Sequence variants of a nanobody against a Xanthobacter CENP-V/GFA domain-containing protein

The target is a CENP-V/GFA domain-containing protein from Xanthobacter: MAGNATRFEGGCLCGRLRYRLERVKSAYWCHCTMCRRASGSAALPWVSVAREDVTFVSGTPAVFESSPGVARRFCGNCGSPIVFDMARESDVDVTVGTLDDPDRVRPTHHIWVSSVLHMARDLGAGLPHYDGERPSDL

The starting binder is a nanobody, numbered sequentially along its chain: EVQLVESGGRLVRTGGSLRLSCAASGSTSSIIIMGWFRQAPGKEREVVALISGLTGEADHADFVKGRFTISRDNAKNTVYLQMNSLKPEDTAVYYCAALTTTTIGFYWGQGTQVTVSS

This is the structural model for those sequences.
Amino acid sequence: MAGNATRFEGGCLCGRLRYRLERVKSAYWCHCTMCRRASGSAALPWVSVAREDVTFVSGTPAVFESSPGVARRFCGNCGSPIVFDMARESDVDVTVGTLDDPDRVRPTHHIWVSSVLHMARDLGAGLPHYDGERPSDL
Amino acid sequence: EVQLVESGGRLVRTGGSLRLSCAASGSTSSIIIMGWFRQAPGKEREVVALISGLTGEADHADFVKGRFTISRDNAKNTVYLQMNSLKPEDTAVYYCAALTTTTIGFYWGQGTQVTVSS
Repeated sequence: MAGNATRFEGGCLCGRLRYRLERVKSAYWCHCTMCRRASGSAALPWVSVAREDVTFVSGTPAVFESSPGVARRFCGNCGSPIVFDMARESDVDVTVGTLDDPDRVRPTHHIWVSSVLHMARDLGAGLPHYDGERPSDL
Repeated sequence: EVQLVESGGRLVRTGGSLRLSCAASGSTSSIIIMGWFRQAPGKEREVVALISGLTGEADHADFVKGRFTISRDNAKNTVYLQMNSLKPEDTAVYYCAALTTTTIGFYWGQGTQVTVSS
């Protein structure tokens, strides 16, 4: 148990999809328009994890390809958004709200604040804010 | 399960052209994205081009834009990489890759060597 600080489990609202994340790397809030439309939320927190560290242990996600090489995986029965997957990237993102123990996650920054809604401006006050993606140089 | 077999890699001169092919077999109806990655000696594997299994829309890395073109034959579950204006920097092992509806990890081919001589 003590060695599992980065390992998480989670699933969709209806229970049909269950997943395991072997090593979560980081967490952040996304304010982009696509995350809002995909979830219905003003902003969406994500964890980042290497794609090989994500396993669906029960069920098969539905997939929406929003552009070439960009897939959103979700529960086809209940609609819970689960994975954001850019095939160009070695990491994928998983929704914090579908984790079994989401309070273990501490987002460190906000991205796409150029699209932030006024109602969401005070979320995570005191964290770094980026107009677009976080710079990949560390 | 998906199996990918690349072909077409060989030695070519600078400025030459080459066409790579990748045939997919197995549970191919589950494939949502196919593409090409490459790995040069001492470097990390990098994406070259991706193509949607559903729409056929393509996306190319900036460093190959205008020189390489990915395409797909939907009936054969085969993708191609047309490589023009080859440079010595394009020397690498080229890997076919696929993502499916059921897995987050890529399926990979064994790779095909492309060598561009000056």

All structures and binding outcomes here are computer predictions, not measurements.

Is the binder with I33V/L50K weaker or stronger than the starting design? It is predicted to be far weaker, so the starting design remains the running best. Originally, binder Ile33 in CDR1 rests against target Gly69 and Ala87, and binder Leu50 in CDR2 also meets Ala87. The mutant cannot be placed reliably on the target. A charged lysine may be ill suited to this small nonpolar patch, though the shortening at position 33 could also contribute.

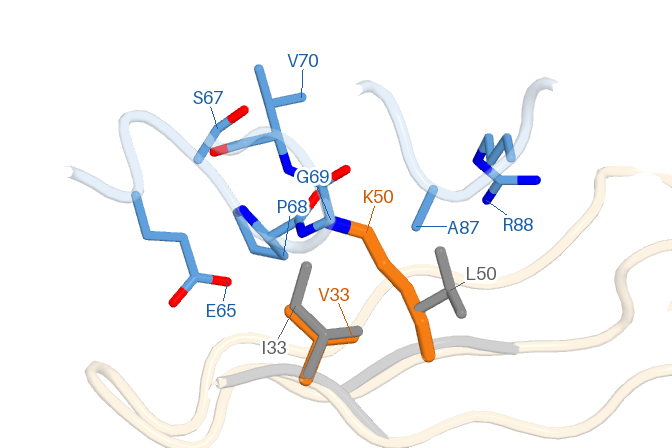
I33V/L50K is laid onto the earlier pose near target Pro68, Gly69 and Ala87, with old side chains gray, new ones orange and target residues blue. In every panel, a dashed line is a polar contact in that particular model; the text counts only contacts that most of the models share.

Would one expect the L50I/L54V/D59L mutant to bind less well than the running best? No, comparable binding is expected, and the substitutions are not kept. In CDR2, position 50 shifts from target Ala87 to Gly69, while position 54 still only grazes target Glu65. Leu59 gives up the salt bridge from binder Asp59 to target Arg88, and binder Leu99 loses its packing against target Ala87. The salt bridge therefore seems dispensable.

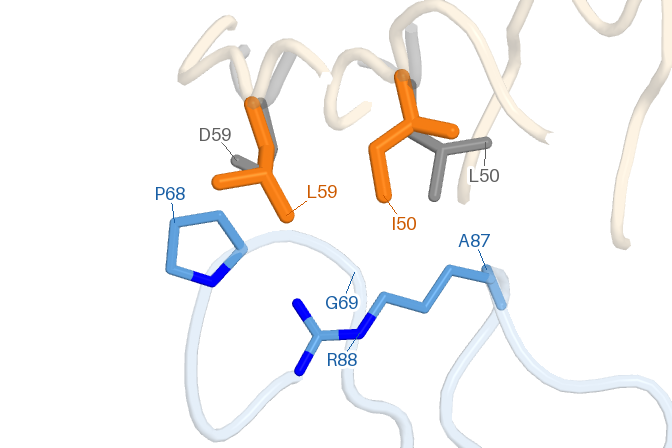
L50I/D59L is shown with target Pro68, Gly69, Ala87 and Arg88.

How would one characterise the outcome of I33S/T101E? Predicted binding is severely impaired, and the mutant is dropped. In the running best, Thr101 of CDR3 lies against target Val63 and forms a backbone hydrogen bond with target Arg73. No dependable pose emerges for the mutant. Glutamate may be unwelcome beside the nonpolar valine, or serine may sacrifice the packing of binder Ile33.

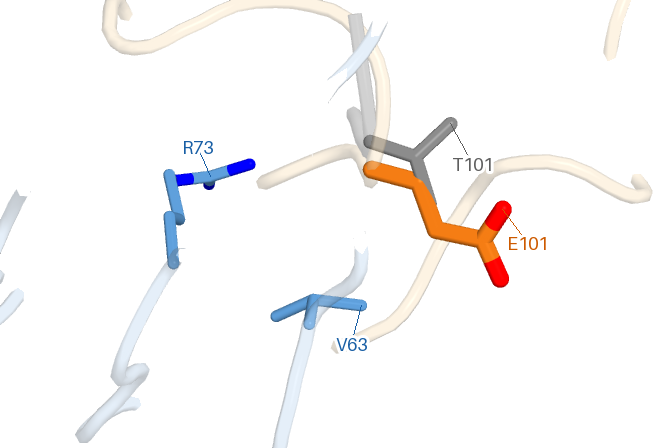
T101E is shown with target Val63 and Arg73.

Does I32Y/I33T/I104V make the binder weaker or stronger? Stronger, by prediction, and this mutant becomes the running best. Binder Ile32 met only target Val63, whereas Tyr32 spreads across Val63, Glu65 and Ala71 and hydrogen bonds to Arg73. Binder Thr33 trades nonpolar packing for a hydrogen bond to target Glu65. In CDR3, Val104 loses target Val83 but stays in the pocket formed by Arg51, Val54, Phe56, Arg73 and Val92, keeping the backbone hydrogen bond to Arg51. Binder Leu50 and Asp59 also gain contact with target Pro68. The new CDR1 hydroxyls plausibly suit their charged neighbours, but no single substitution can be credited.

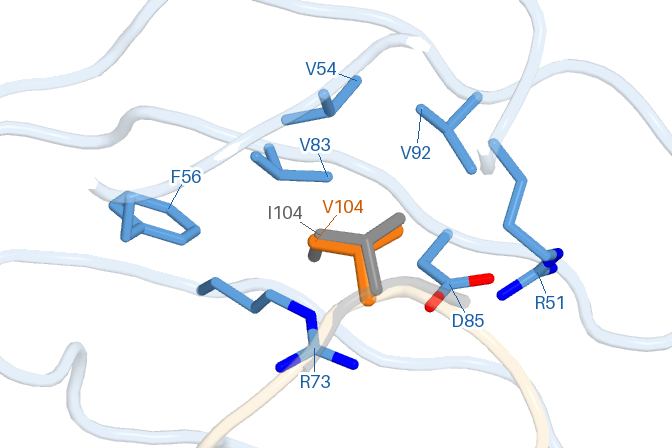
I104V is shown among target Arg51, Val54, Phe56, Arg73, Val83 and Val92.

Should Y32V/D59W be expected to weaken binding? No, similar binding is predicted, and the running best stands. Binder Val32 still meets target Val63 and Glu65 but loses Ala71 and the hydrogen bond to Arg73. Binder Trp59 lies against target Pro68 and Arg88 without a salt bridge, and binder Val104 loses its packing with target Phe56. The broad indole ring may offset the loss of the tyrosine, or neither change may matter much.

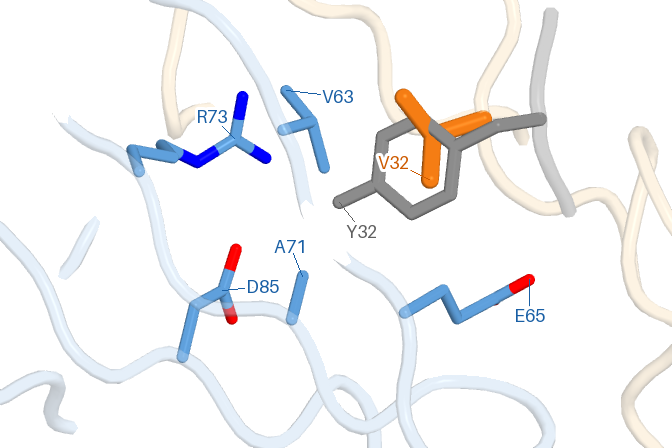
Y32V is shown with target Val63, Glu65, Ala71 and Arg73.

What is the binding outcome of L50S/S52W/T101K? Binding is predicted to be greatly impaired, so none of these is kept. Beforehand, binder Leu50 covers target Pro68 and Ala87, binder Ser52 hydrogen bonds to target Glu65, and binder Thr101 engages target Val63 and Arg73. With no reliable structure for the mutant, the possible causes include lost nonpolar contact, crowding by tryptophan, and a lysine placed near a positive arginine.

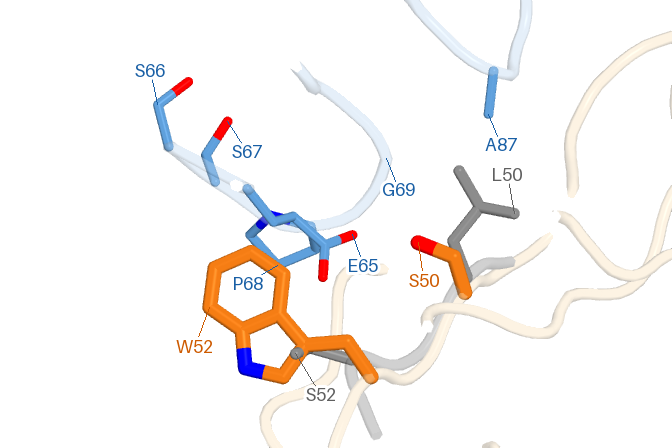
L50S/S52W is shown with target Glu65, Pro68, Gly69 and Ala87.

Weaker or stronger: the binder with D59Y/L99Q/T100V? It is computed to be stronger, and all three substitutions are carried forward. Binder Tyr59 keeps contact with target Pro68 but forgoes the salt bridge to Arg88. Binder Gln99, like the leucine before it, only skims the target, and Val100 retains the backbone hydrogen bond to target Arg73. Binder Leu50 loses its packing with target Ala87. Aromatic rings often sit well against proline, but these contacts do not clearly explain the gain.

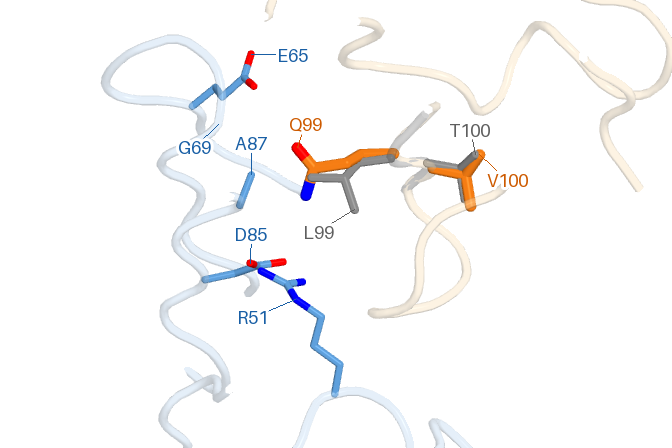
L99Q/T100V is shown with target Arg51, Gly69, Asp85 and Ala87.

Is poorer binding expected from A58T/Q99L? No, better binding is predicted, and this is the new running best. Binder position 58 brushes target Pro68 as either alanine or threonine. The restored binder Leu99 stays lightly in touch with target Gly69 and Ala87, without glutamine's faint contacts to Arg51 and Asp85. Leucine may better match that nonpolar spot, although such marginal contacts leave the cause open.

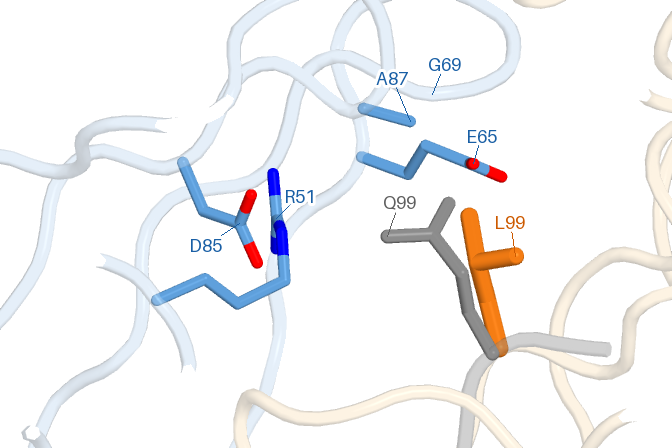
Q99L is shown with target Arg51, Gly69, Asp85 and Ala87.

How does binding fare with Y32W/S52Y/T103Y? It is predicted to fall sharply, and the running best is unchanged. Binder Tyr32 fits against target Val63, Glu65 and Ala71 and hydrogen bonds to Arg73. Binder Ser52 sits just beside target Glu65 and Pro68, and binder Thr103 has a backbone hydrogen bond to target Arg73. All three side chains grow, so crowding is plausible, but the mutant gives no trustworthy pose to confirm it.

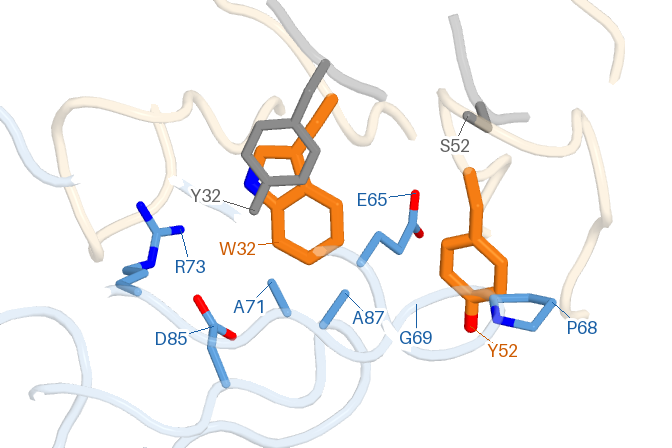
Y32W/S52Y is shown with target Glu65, Pro68, Ala71 and Arg73.

Is the T58W/T103D mutant weaker or stronger? It is modelled as weaker and is set aside. Binder Trp58 still only brushes target Pro68, and binder Asp103 preserves the backbone hydrogen bond to target Arg73, so the contacts do not account for the loss. One possibility is that threonine, being branched near the backbone, supports the shape of CDR3 better than aspartate does.

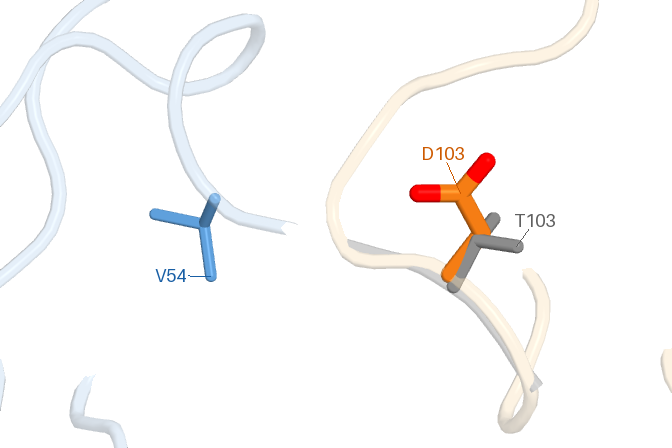
T103D is shown with target Val54.

Would L50M/S52A/G105Y be expected to bind less well than the running best? Yes, it is predicted to bind far less well, and it is not kept. Binder Met50 adds target Ala87 to its contact with Pro68, and binder Ala52 settles against that same proline. Where binder Gly105 hardly reached target Arg51, Tyr105 lies against Arg51 and Glu52 and hydrogen bonds to Thr55 and the backbone of Val54. Binder Tyr32 gains packing with target Arg73, while binder Val104 loses target Val92. Nothing here readily explains so large a drop, which shows that added contacts need not improve a design.

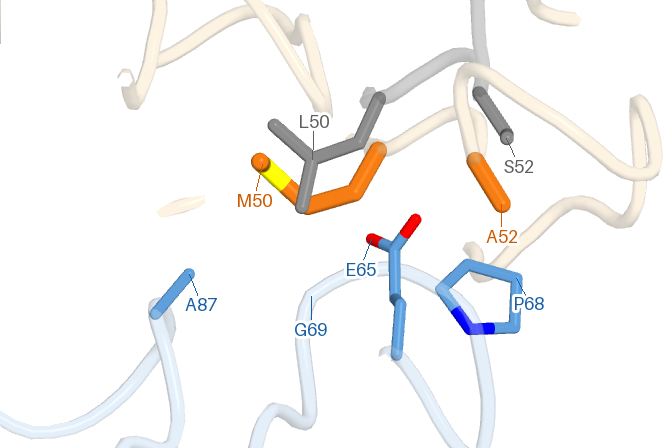
L50M/S52A is shown with target Glu65, Pro68, Gly69 and Ala87.

How would one describe the outcome of T101N/V104D? Predicted binding is impaired, and the running best stays. Binder Asn101 loses threonine's packing with target Val63 and its backbone hydrogen bond to Arg73. Binder Asp104 merely grazes target Arg51 and Val54, giving up both valine's place in the pocket and the backbone bond to Arg51. Binder Thr103 also loses its bond to target Arg73. Burying a carboxylate among nonpolar residues is costly, which may loosen this whole stretch of CDR3, though the asparagine could share the blame.

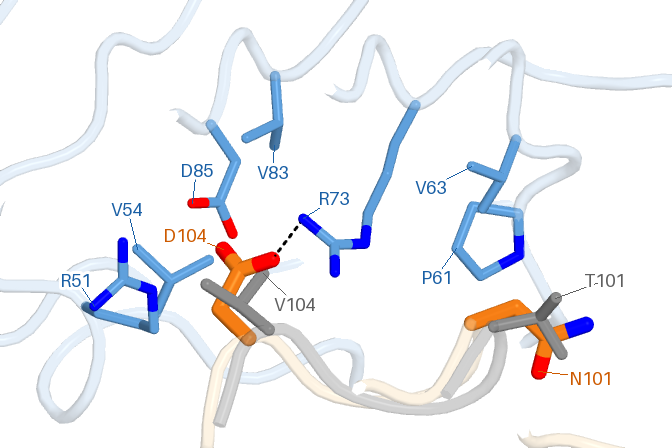
T101N/V104D is shown with target Arg51, Val54, Val63 and Arg73.

Does Y32Q/E57R leave the binder weaker or stronger? Far weaker, according to the prediction, so it is discarded. The substitutions remove the binder ring that spans target Val63, Glu65 and Ala71, and reverse the charge of binder Glu57, which rests on target Pro68. The mutant's placement is uncertain. Since valine was tolerated at position 32 alongside D59W, losing the ring may matter less than glutamine's polarity or the new arginine.

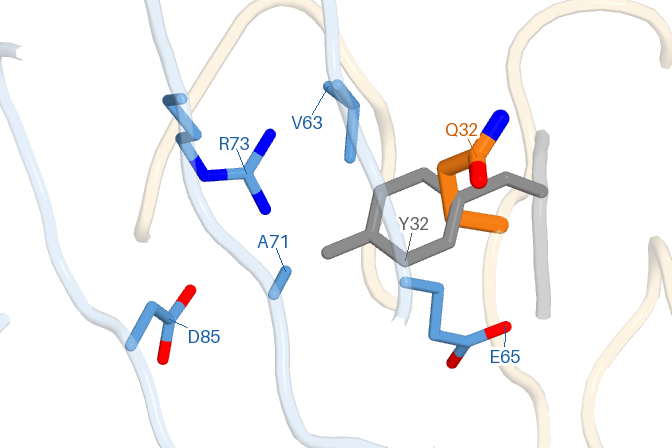
Y32Q is shown with target Val63, Glu65, Ala71 and Arg73.

Is the G105E/F106L mutant expected to bind less well than the running best? No, it is predicted to bind better, and it becomes the running best. Binder Glu105 lies against target Arg51 and Glu52, where glycine offered almost nothing. Binder Leu106 keeps phenylalanine's contact with target Arg51 but releases Ala87, which binder Phe37 and Leu99 now meet. Binder Val104 loses target Val92. The glutamate may benefit from the positive Arg51 despite the like charge of Glu52 nearby, or the smaller leucine may let its neighbours settle closer.

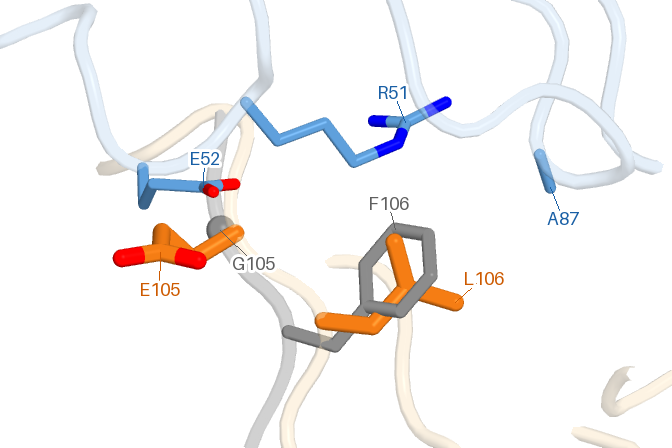
G105E/F106L is shown with target Arg51, Glu52 and Ala87.

What becomes of binding with S52E/V104W? It is predicted to be badly impaired, and neither substitution is retained. Binder Val104 occupies the pocket lined by target Arg51, Val54, Phe56 and Arg73, which also accepted isoleucine but may be too small for tryptophan. Binder Glu52 would meanwhile bring a negative charge close to target Glu65. Both explanations are inferences, as no convincing complex is obtained.

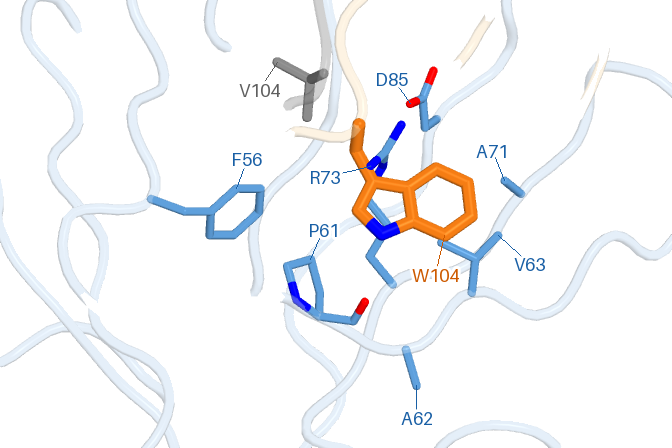
V104W is laid onto the earlier pose near target Phe56, Pro61, Val63 and Arg73.

Weaker or stronger: the binder with T33N/V104E? It is predicted to be much weaker, and the running best holds. The mutant has no reliable bound arrangement. Asparagine may not reproduce the hydrogen bond from binder Thr33 to target Glu65, and glutamate at binder position 104, like aspartate earlier, would put a charge beside the nonpolar target Val54 and Phe56.

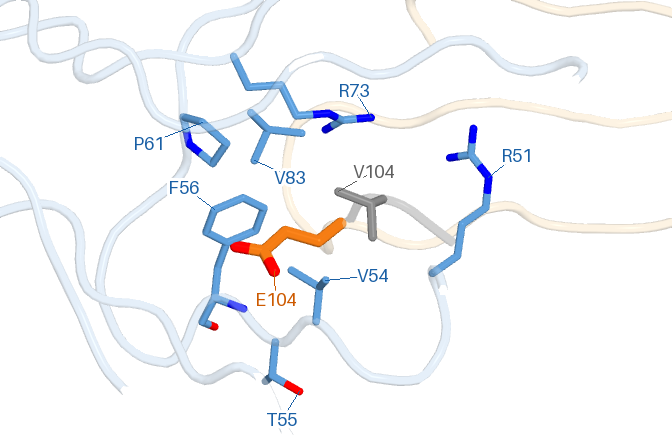
V104E is laid onto the earlier pose near target Arg51, Val54, Phe56 and Arg73.

The best design overall carries I32Y/I33T/A58T/D59Y/T100V/I104V/G105E/F106L, has a confidently modelled interface, and is predicted to bind far better than the start: EVQLVESGGRLVRTGGSLRLSCAASGSTSSIYTMGWFRQAPGKEREVVALISGLTGETYHADFVKGRFTISRDNAKNTVYLQMNSLKPEDTAVYYCAALVTTTVELYWGQGTQVTVSS

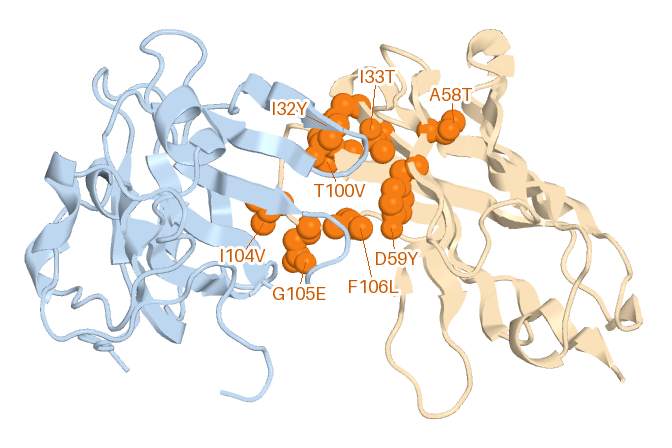
The whole final complex is shown with the target pale blue, the binder pale orange and the side chains that differ from the start as orange spheres.

The predictions favor a binder whose CDR3 makes backbone hydrogen bonds to target Arg73 from positions 100, 101 and 103, and to target Arg51 from position 104. Threonine is favored at 101 and 103, and a compact, branched nonpolar residue at 104 to sit against target Val54 and Phe56. Binder Glu105 and Leu106 do well as a pair around target Arg51. In CDR1, the favored combination is Tyr32 across target Val63, Glu65 and Ala71, with binder Thr33 hydrogen bonding to that glutamate. Binder Leu50, Glu57 and Tyr59 gather around target Pro68, while binder Phe37, Leu99 and Val47 supply nonpolar contact at target Ala87 and Arg88, where a salt bridge appears optional.

The predictions disfavor mutants with a negative charge or a bulky ring at binder positions 103 or 104, a charge at 101, a polar residue at 50, or any tested replacement of Ser52. Because every mutant combines substitutions, these preferences describe combinations more securely than single residues.